# Nanobody design against a Bacteroidota carboxypeptidase regulatory-like domain-containing protein

Target sequence: MKNLTKNYLLLLLTFFILGKVDAQNSRTSTNDTVKLKSSVPFDSNAAKLSLDEGNSTIKGRISLTLPPADGAKTFYGSNLKVYLMPVTPYLLDFLELRKQEDPKRLKFAYLSPQAWKYRLEAMSNGAGEFAFYHMKPGKYYLEVYFPWQYSGYDNQYVGSEGNTDYYEKQYFKNNYDQMLSKMVEIKKDGSTEKVKLHKFVVGRR

Starting nanobody, numbered sequentially rather than by antibody convention: QVQLVESGGGLVQAGGSLRLSCAASGFTFFFKLSAWYRQAPGKEREWVAAIGREGSIIKYADSVKGRFTISRDNAKNTVYLQMNSLKPEDTAVYYCYVIFYIEYWGQGTQVTVSA

This is the structural model for those sequences.
Amino acid sequence: MKNLTKNYLLLLLTFFILGKVDAQNSRTSTNDTVKLKSSVPFDSNAAKLSLDEGNSTIKGRISLTLPPADGAKTFYGSNLKVYLMPVTPYLLDFLELRKQEDPKRLKFAYLSPQAWKYRLEAMSNGAGEFAFYHMKPGKYYLEVYFPWQYSGYDNQYVGSEGNTDYYEKQYFKNNYDQMLSKMVEIKKDGSTEKVKLHKFVVGRR
Amino acid sequence: QVQLVESGGGLVQAGGSLRLSCAASGFTFFFKLSAWYRQAPGKEREWVAAIGREGSIIKYADSVKGRFTISRDNAKNTVYLQMNSLKPEDTAVYYCYVIFYIEYWGQGTQVTVSA
């Protein structure tokens, strides 16, 4: 009886170790894109049940705040699509894979179409506010891409006369998306959970 | 609903040029990766070119390097493939490919290069 239990434990450990190898060895080509795929099974039934109707609400707001050197101005993310997904082992593994992305090698992670199917979407209003109604208790992951344009100028030294230095403005414009995300837990049915999808933008030149 | 609309395919003589376009709707197209693939009759689909989100990382298959140029216009959510010095071997269905949250494929556009 003890030896049978010990052998069963060893077989289980070997099975778990082998089950993770494919996700780490997904690279195939030096001149092709690298696609990071989760090998964790997606439980579509659990995800579907998490998105069934409940009596709770998630309310939130989307914003970016500039550093003090740039005036510390806050921009609200109006008319943006917020994605909500139930937290599953599959999603957590995908989020870990996404940390391994390498744009220089065109190495990116992506969801399976099945996992992507079980999501909710909400649009933010002119004040950057959004809501998800009729939610059940559970854990949810919220994400939004905030298109953000940063513009300004640098003063370029162009000469001196006596003790006076002269400068000319050189204008620039950069376009960046900011990814904003949050984990939200609804503990009791009927509650309203408030969330901020917010980031402090580091100054750019 | 994300859609990829391909255009610019057709018939051209060897040595000629074509410009393929792939316009995306339903999300911000430039976020991760865009690519072109092609499939000739009786062959497996092969990668042709890829361009990253910011447009600074670009890769080509050896068979098209120097002849093809991939580019993107983030304001139009459009990816282009400029194909110059076309050869009969370039005859294939060309597929647009994009990664946002999931991978998306276009329906394909036929390119035929006659001798």
């Amino acid at each position: 009886m003890k030896n049978l239990t010990k052998n069963y434990l060893l077989l289980l450990l070997t099975f778990f170790i082998l089950g993770k190898v494919d996700a780490q060895n997904s690279r195939t080509s030096t001149n092709d894109t690298v696609k990071l795929k989760s090998s964790v099974p997606f439980d579509s039934n659990a995800a579907k049940l998490s998105l069934d109707e409940g009596n709770s609400t998630i309310k939130g707001r989307i914003s970016l705040t500039l550093p003090p050197a740039d005036g510390a101005k806050t921009f609200y993310g109006s008319n943006l699509k917020v994605y909500l997904m139930p937290v599953t082992p599959y999603l957590l593994d995908f989020l870990e894979l996404r940390k391994q992305e390498d744009p220089k090698r065109l190495k990116f992670a992506y969801l399976s179409p099945q996992a992507w199917k079980y999501r909710l979407e909400a649009m933010s209003n002119g004040a950057g506010e959004f809501a998800f109604y009729h939610m059940k208790p559970g854990k949810y992951y919220l994400e939004v891409y905030f298109p953000w344009q940063y513009s300004g100028y640098d003063n370029q030294y162009v000469g001196s006369e006596g003790n006076t230095d002269y400068y000319e403005k050189q204008y620039f414009k950069n376009n960046y998306d900011q990814m904003l995300s949050k984990m939200v837990e609804i503990k009791k049915d009927g509650s309203t959970e408030k969330v901020k999808l917010h980031k402090f933008v580091v100054g750019r030149r | 609903q994300v859609q990829l609309v391909e255009s610019g395919g057709g018939l051209v003589q060897a040595g000629g040029s074509l410009r393929l376009s792939c316009a995306a709707s339903g999300f911000t197209f430039f976020f991760k990766l865009s690519a072109w693939y092609r499939q000739a009759p009786g062959k497996e689909r092969e990668w042709v070119a890829a361009i990253g989100r910011e447009g600074s990382i670009i890769k080509y298959a050896d068979s098209v390097k120097g002849r093809f140029t991939i580019s993107r216009d983030n304001a139009k959510n459009t990816v282009y493939l400029q194909m110059n010095s076309l050869k009969p071997e370039d005859t294939a269905v060309y597929y647009c490919y994009v990664i946002f949250y999931i991978e998306y494929w276009g329906q394909g556009t036929q390119v035929t290069v006659s001798a």

All structures and binding effects here are computed predictions, not measurements.

## Step 1: A50V, I102M, Y104R

The binder's A50 grazes target T33 and L106, I102 rests on target L111 and W116, and Y104 brushes W116. What happens when they become valine, methionine and arginine?

Prediction: Binding is much weaker, so the starting design remains the parent, the best so far. The binder shifts, M102 trades target L111 for P113, and binder I57 and K59 leave target L106. Losing these hydrophobic contacts may explain the drop.

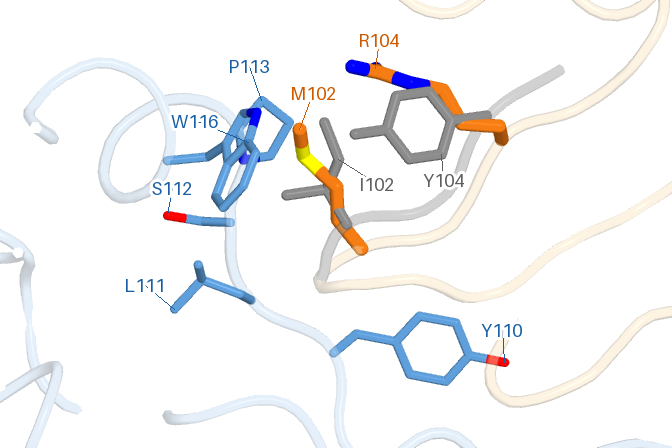
I102M and Y104R near target L111, P113 and W116, with old side chains gray, new ones orange and target residues blue. The close-ups each come from a single predicted structure, whose polar contacts are dashed; the discussion ignores those that don't recur across predictions.

## Step 2: F29G, I57T, Y104W

Binder F29 has no lasting contact, I57 lies against target K104 and L106, and Y104 skims target W116. How do glycine, threonine and tryptophan compare?

Prediction: Binding is stronger, and this becomes the parent. T57 keeps both neighbors and hydrogen-bonds to the target's P103 backbone. The binder moves, bringing its T28 to target L80 and K81 and its F30 to target P147. Flexible glycine may help CDR1 settle there.

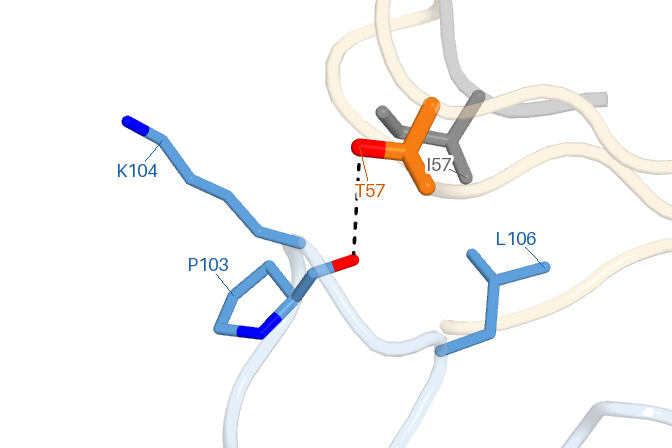
I57T beside target P103, K104 and L106.

## Step 3: T28D, L33G

Binder T28 touches target L80 and hydrogen-bonds to the K81 backbone, while binder L33 meets target T33, L106 and F108. What do aspartate and glycine do?

Prediction: Binding is about the same, and the parent stays. D28 touches target K81 and hydrogen-bonds to Y83, while G33 only grazes target F108. The new bond may offset the lost packing.

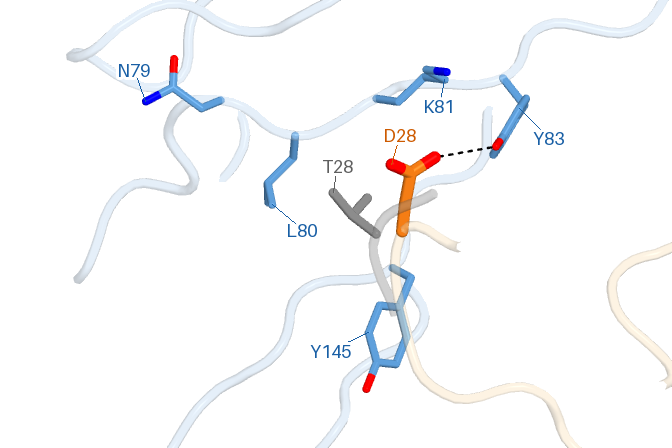
T28D near target L80, K81 and Y83.

## Step 4: K32R, L33F, E103G

Binder K32 pairs with target E101 and touches F108, L33 contacts target T33, L106 and F108, and E103 pairs with target K35 against Y110. What follows from arginine, phenylalanine and glycine?

Prediction: The result is weaker binding, so the parent stays. R32 keeps its salt bridge but leaves target F108, and F33 keeps leucine's neighbors. G103 gives up the bridge to target K35 and most contact with Y110, a plausible cost.

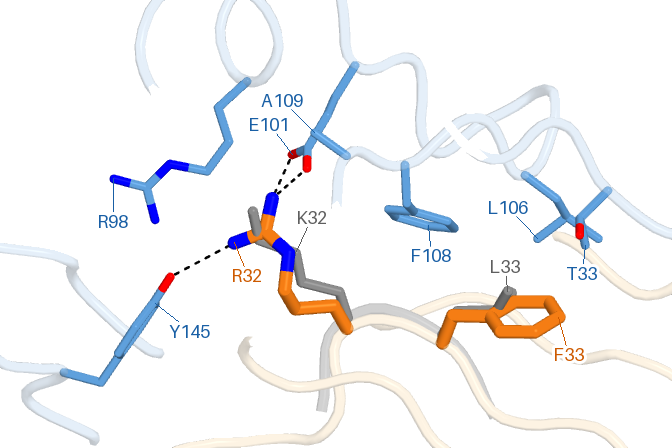
K32R and L33F near target T33, E101, L106 and F108.

## Step 5: R53E, Y101R

Binder R53 forms a salt bridge with target D177. Binder Y101 sits among target Y83, M85, L111, W116 and Y145, hydrogen-bonding to E143 and the L111 backbone. What if they become glutamate and arginine?

Prediction: Binding holds roughly level, and neither change is kept. E53 loses contact, but R101 retains most of tyrosine's neighbors and forms a salt bridge with target E143, which may compensate.

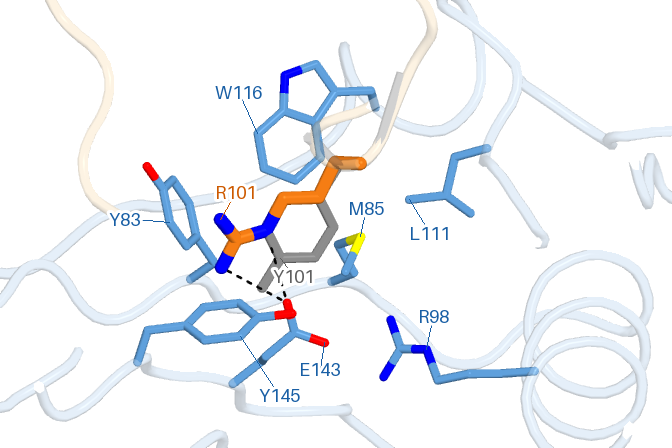
Y101R among target Y83, W116, E143 and Y145.

## Step 6: G29D, L33I, Y101L

Binder G29 skims target Y145 and D177, L33 touches target T33, L106 and F108, and Y101 occupies the pocket by target E143. How do aspartate, isoleucine and leucine fare?

Prediction: They give weaker binding and are dropped. L101 loses target M85, E143 and Y145, I33 loses target T33, and CDR1 sheds contacts as the binder shifts. Leucine probably fills the pocket less well, and it cannot hydrogen-bond to target E143.

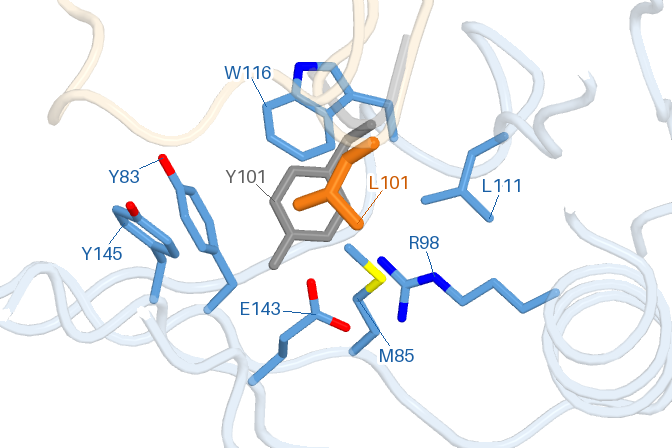
Y101L among target Y83, M85, E143 and Y145.

## Step 7: T28V, F30L

Binder T28 meets target L80 and K81, while F30 lies along target P147, N175, Y176 and D177. What do valine and leucine change?

Prediction: Binding is essentially unchanged, and the parent stays. Both new side chains touch the target only lightly, though binder F100 gains target M179. The contacts do not explain why so little is lost.

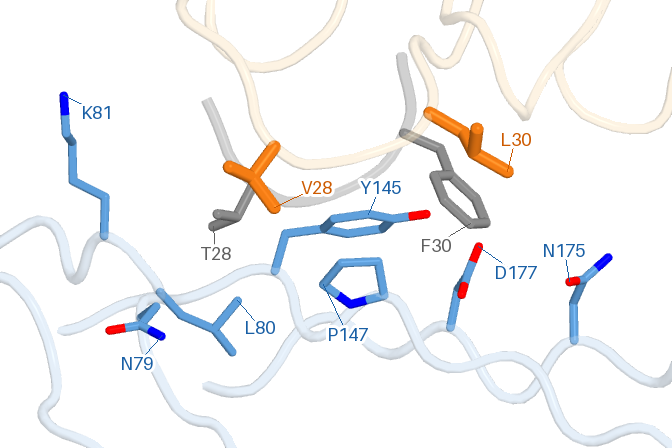
F30L and T28V near target L80, K81, P147 and D177.

## Step 8: G52A, R53K

Binder G52 grazes target L106, and R53 pairs with target D177. What comes of alanine and lysine?

Prediction: Stronger binding makes this the parent. K53 keeps the salt bridge and also lies against target D177, while A52 brushes target P103, L106 and F108. Either small improvement in fit could be responsible.

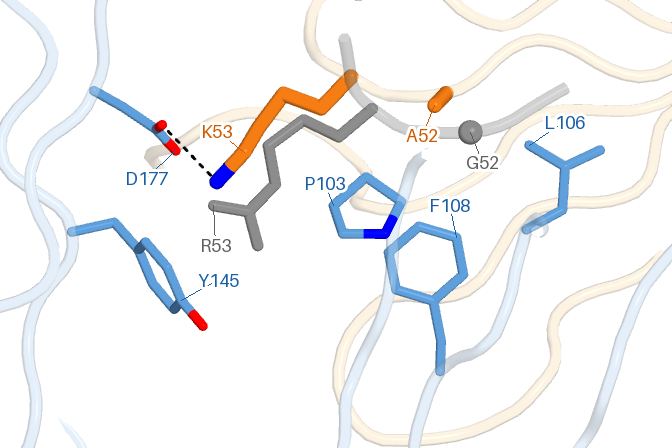
R53K and G52A near target P103, L106, F108 and D177.

## Step 9: F30S, K53R, Y101F

Binder F30 covers target P147 and N175 through D177, K53 pairs with D177, and Y101 hydrogen-bonds to target E143. What about serine, arginine and phenylalanine?

Prediction: Binding weakens, leaving the parent in place. The binder shifts, and S30 hydrogen-bonds to target D177 but loses the ring's packing. R53 forms no salt bridge, and F101 lacks the hydroxyl that reached target E143. Any of these losses could matter.

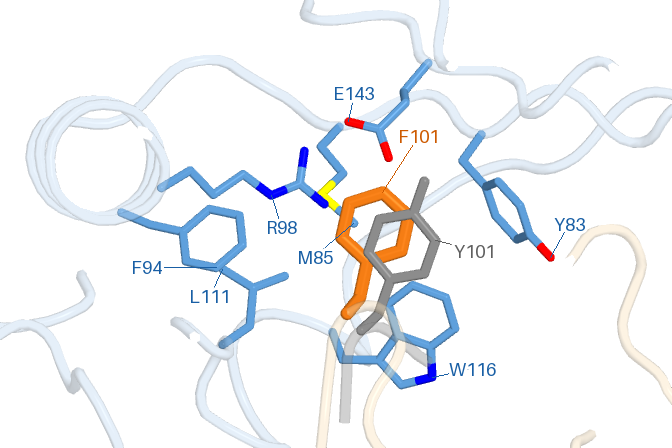
Y101F among target Y83, F94, W116 and E143.

## Step 10: F30Y, K53R, T57V

Binder F30 and K53 both meet target D177, and T57 hydrogen-bonds to the target's P103 backbone beside K104 and L106. How do tyrosine, arginine and valine perform?

Prediction: Binding comes out weaker, so none is kept. Y30 and R53 reproduce the parent's contacts, whereas V57 loses the hydrogen bond and target L106. That suggests threonine's hydroxyl is useful, although the change is not isolated.

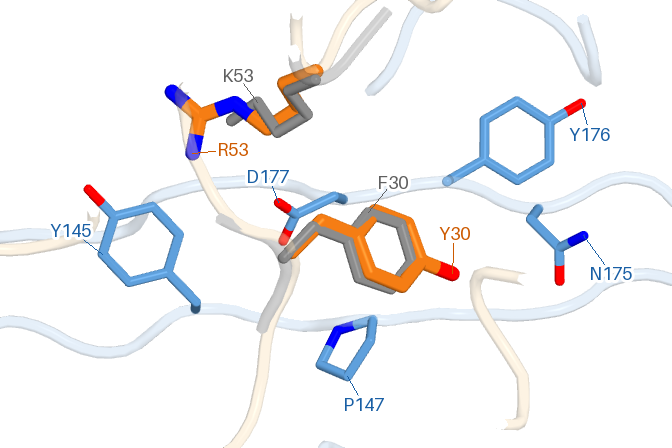
F30Y and K53R near target P147, N175, Y176 and D177.

## Step 11: F27Y, Y97W, Y101E

Binder F27 brushes target Y83, Y97 hydrogen-bonds to target K35, and Y101 bonds to target E143. What do tyrosine, tryptophan and glutamate bring?

Prediction: The parent stays, because binding is weaker. Y27 remains peripheral, and W97 touches target K35 without the hydrogen bond. E101 on the binder pairs with target R98 but loses much of the packing and sits near the like-charged E143, probably a poor trade.

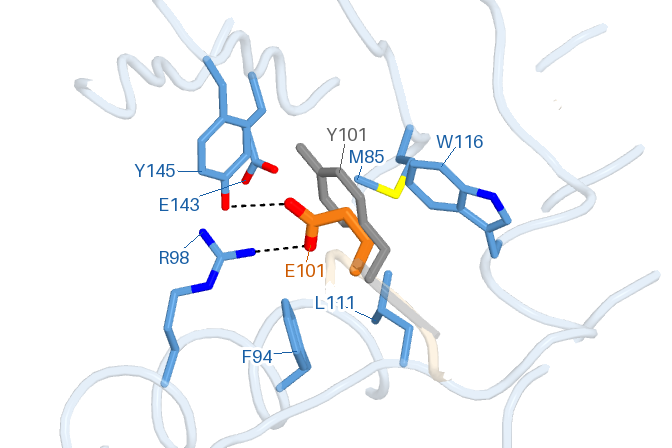
Y101E near target R98, W116, E143 and Y145.

## Step 12: L33I, Y101K

Binder L33 contacts target T33, L106 and F108, and Y101 spans the pocket between target Y83 and W116. What happens with isoleucine and lysine?

Prediction: This pair binds more weakly and is discarded. I33 keeps leucine's neighbors. K101 forms a salt bridge with target E143 but loses packing against M85 and L111, and CDR1 loosens. Arginine retained L111 in step 5, so charge alone seems insufficient.

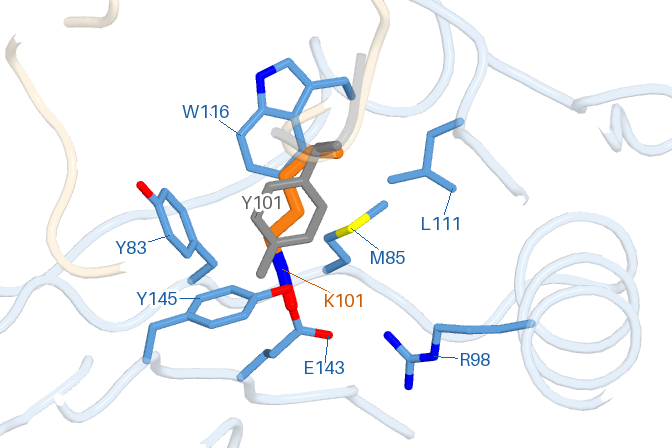
Y101K among target M85, L111, W116 and E143.

## Step 13: G29S, F100R, Y101T

Binder G29 skims target Y145, P147 and D177, while F100 and Y101 both touch target Y83 and Y145. How do serine, arginine and threonine compare?

Prediction: Binding is weaker, and the parent is retained. The binder shifts, with S29 meeting target P147 and T101 hydrogen-bonding to target R98 and E143. Neither R100 nor T101 reaches target Y83, so the polar gains probably fail to replace aromatic packing.

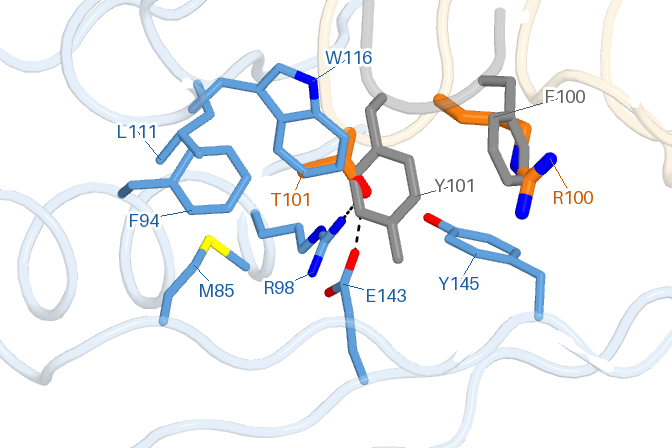
Y101T and F100R near target R98, W116, E143 and Y145.

## Step 14: S34M, S56G, I99L

Binder S34 and S56 make no lasting contact, and I99 only grazes target F108, A109 and Y110. What do methionine, glycine and leucine do?

Prediction: Binding becomes stronger, giving a new parent. L99 nestles against target F108 and Y110, perhaps because leucine branches farther from the backbone. Binder F30 trades target N175 and Y176 for Y145 and Q178. M34 and G56 stay off the target but could contribute indirectly.

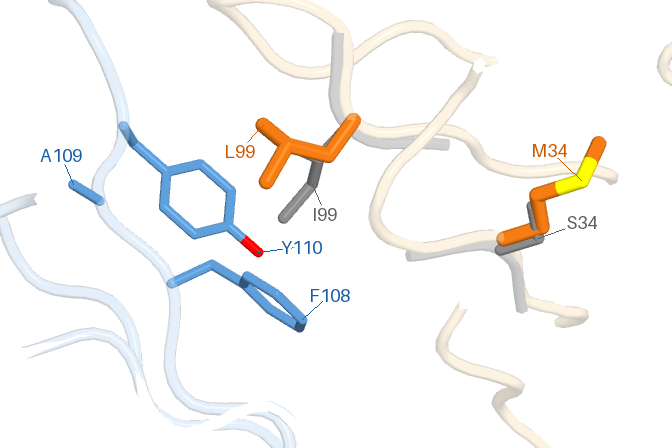
I99L and S34M with target F108, A109 and Y110.

## Step 15: K53I, E54V, E103F

Binder K53 pairs with target D177, E54 touches target P103, and E103 pairs with target K35 beside Y110. What if all three become hydrophobic?

Prediction: Weaker binding leaves the parent unchanged. V54 keeps target P103 and F103 rests against target K35 and Y110, but I53 loses contact. Both salt bridges disappear, which likely outweighs the added packing.

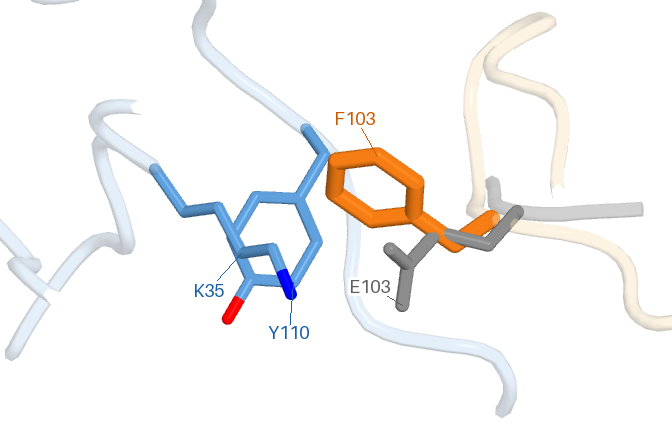
E103F beside target K35 and Y110.

## Step 16: F30D, K53R, I102V

Binder F30 touches target Y145, F146, P147, D177 and Q178, K53 pairs with D177, and I102 meets target L111 and W116. How do aspartate, arginine and valine fare?

Prediction: They weaken binding and are not kept. R53 retains the salt bridge and V102 its neighbors, but D30 holds only target Y145, which binder F100 and Y101 both leave. Aspartate may suit this largely nonpolar patch poorly, especially near target D177.

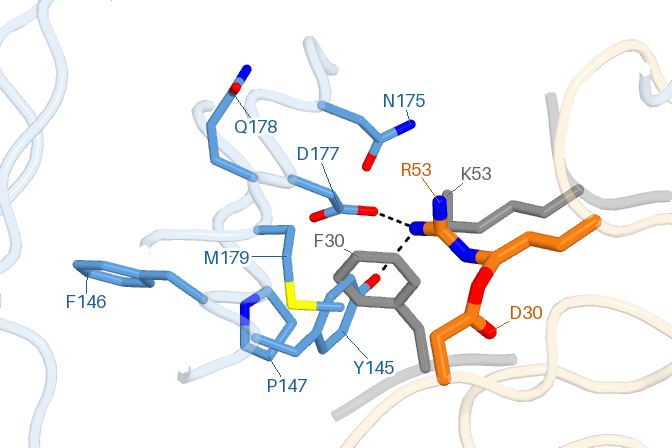
F30D and K53R near target Y145, P147, D177 and Q178.

## The resulting design

The best design comes from step 14 and carries F29G, S34M, G52A, R53K, S56G, I57T, I99L and Y104W. Its predicted binding is much stronger than the starting design's.

Its sequence: QVQLVESGGGLVQAGGSLRLSCAASGFTGFFKLMAWYRQAPGKEREWVAAIAKEGGTIKYADSVKGRFTISRDNAKNTVYLQMNSLKPEDTAVYYCYVLFYIEWWGQGTQVTVSA

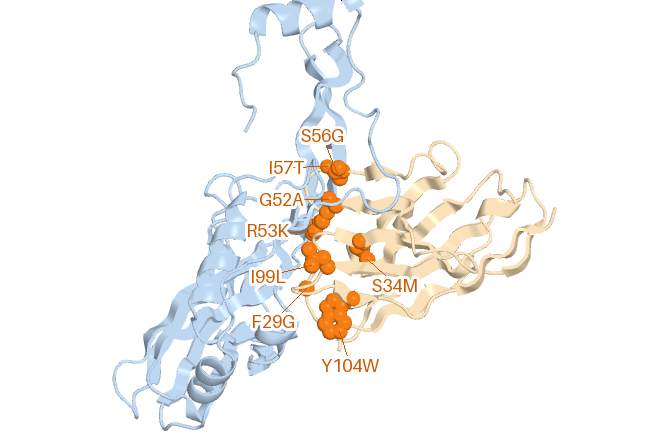
The final complex, with the target pale blue, the binder pale orange and changed side chains as orange spheres.

## What does this target want from a binder?

The predictions favor a CDR3 centered on Y101, which packs among target Y83, M85, L111, W116 and Y145 and hydrogen-bonds to E143 and the L111 backbone. Of its replacements, only arginine appears in a design that holds level. Hydrophobic binder residues flank it, with L99 against target F108 and Y110, F100 against Y83 and Y145, and I102 against L111 and W116.

Around this core, the predictions favor a nonpolar side chain at binder position 30, a flexible G29, and the T57 hydroxyl near the target's P103 backbone. They also favor salt bridges from binder K32, K53 and E103 to target E101, D177 and K35, respectively.

Designs with a small or acidic residue at binder position 101, a small polar one at 30, or an uncharged one at 103 have weaker predicted binding. Because every step combines changes, these preferences are inferences.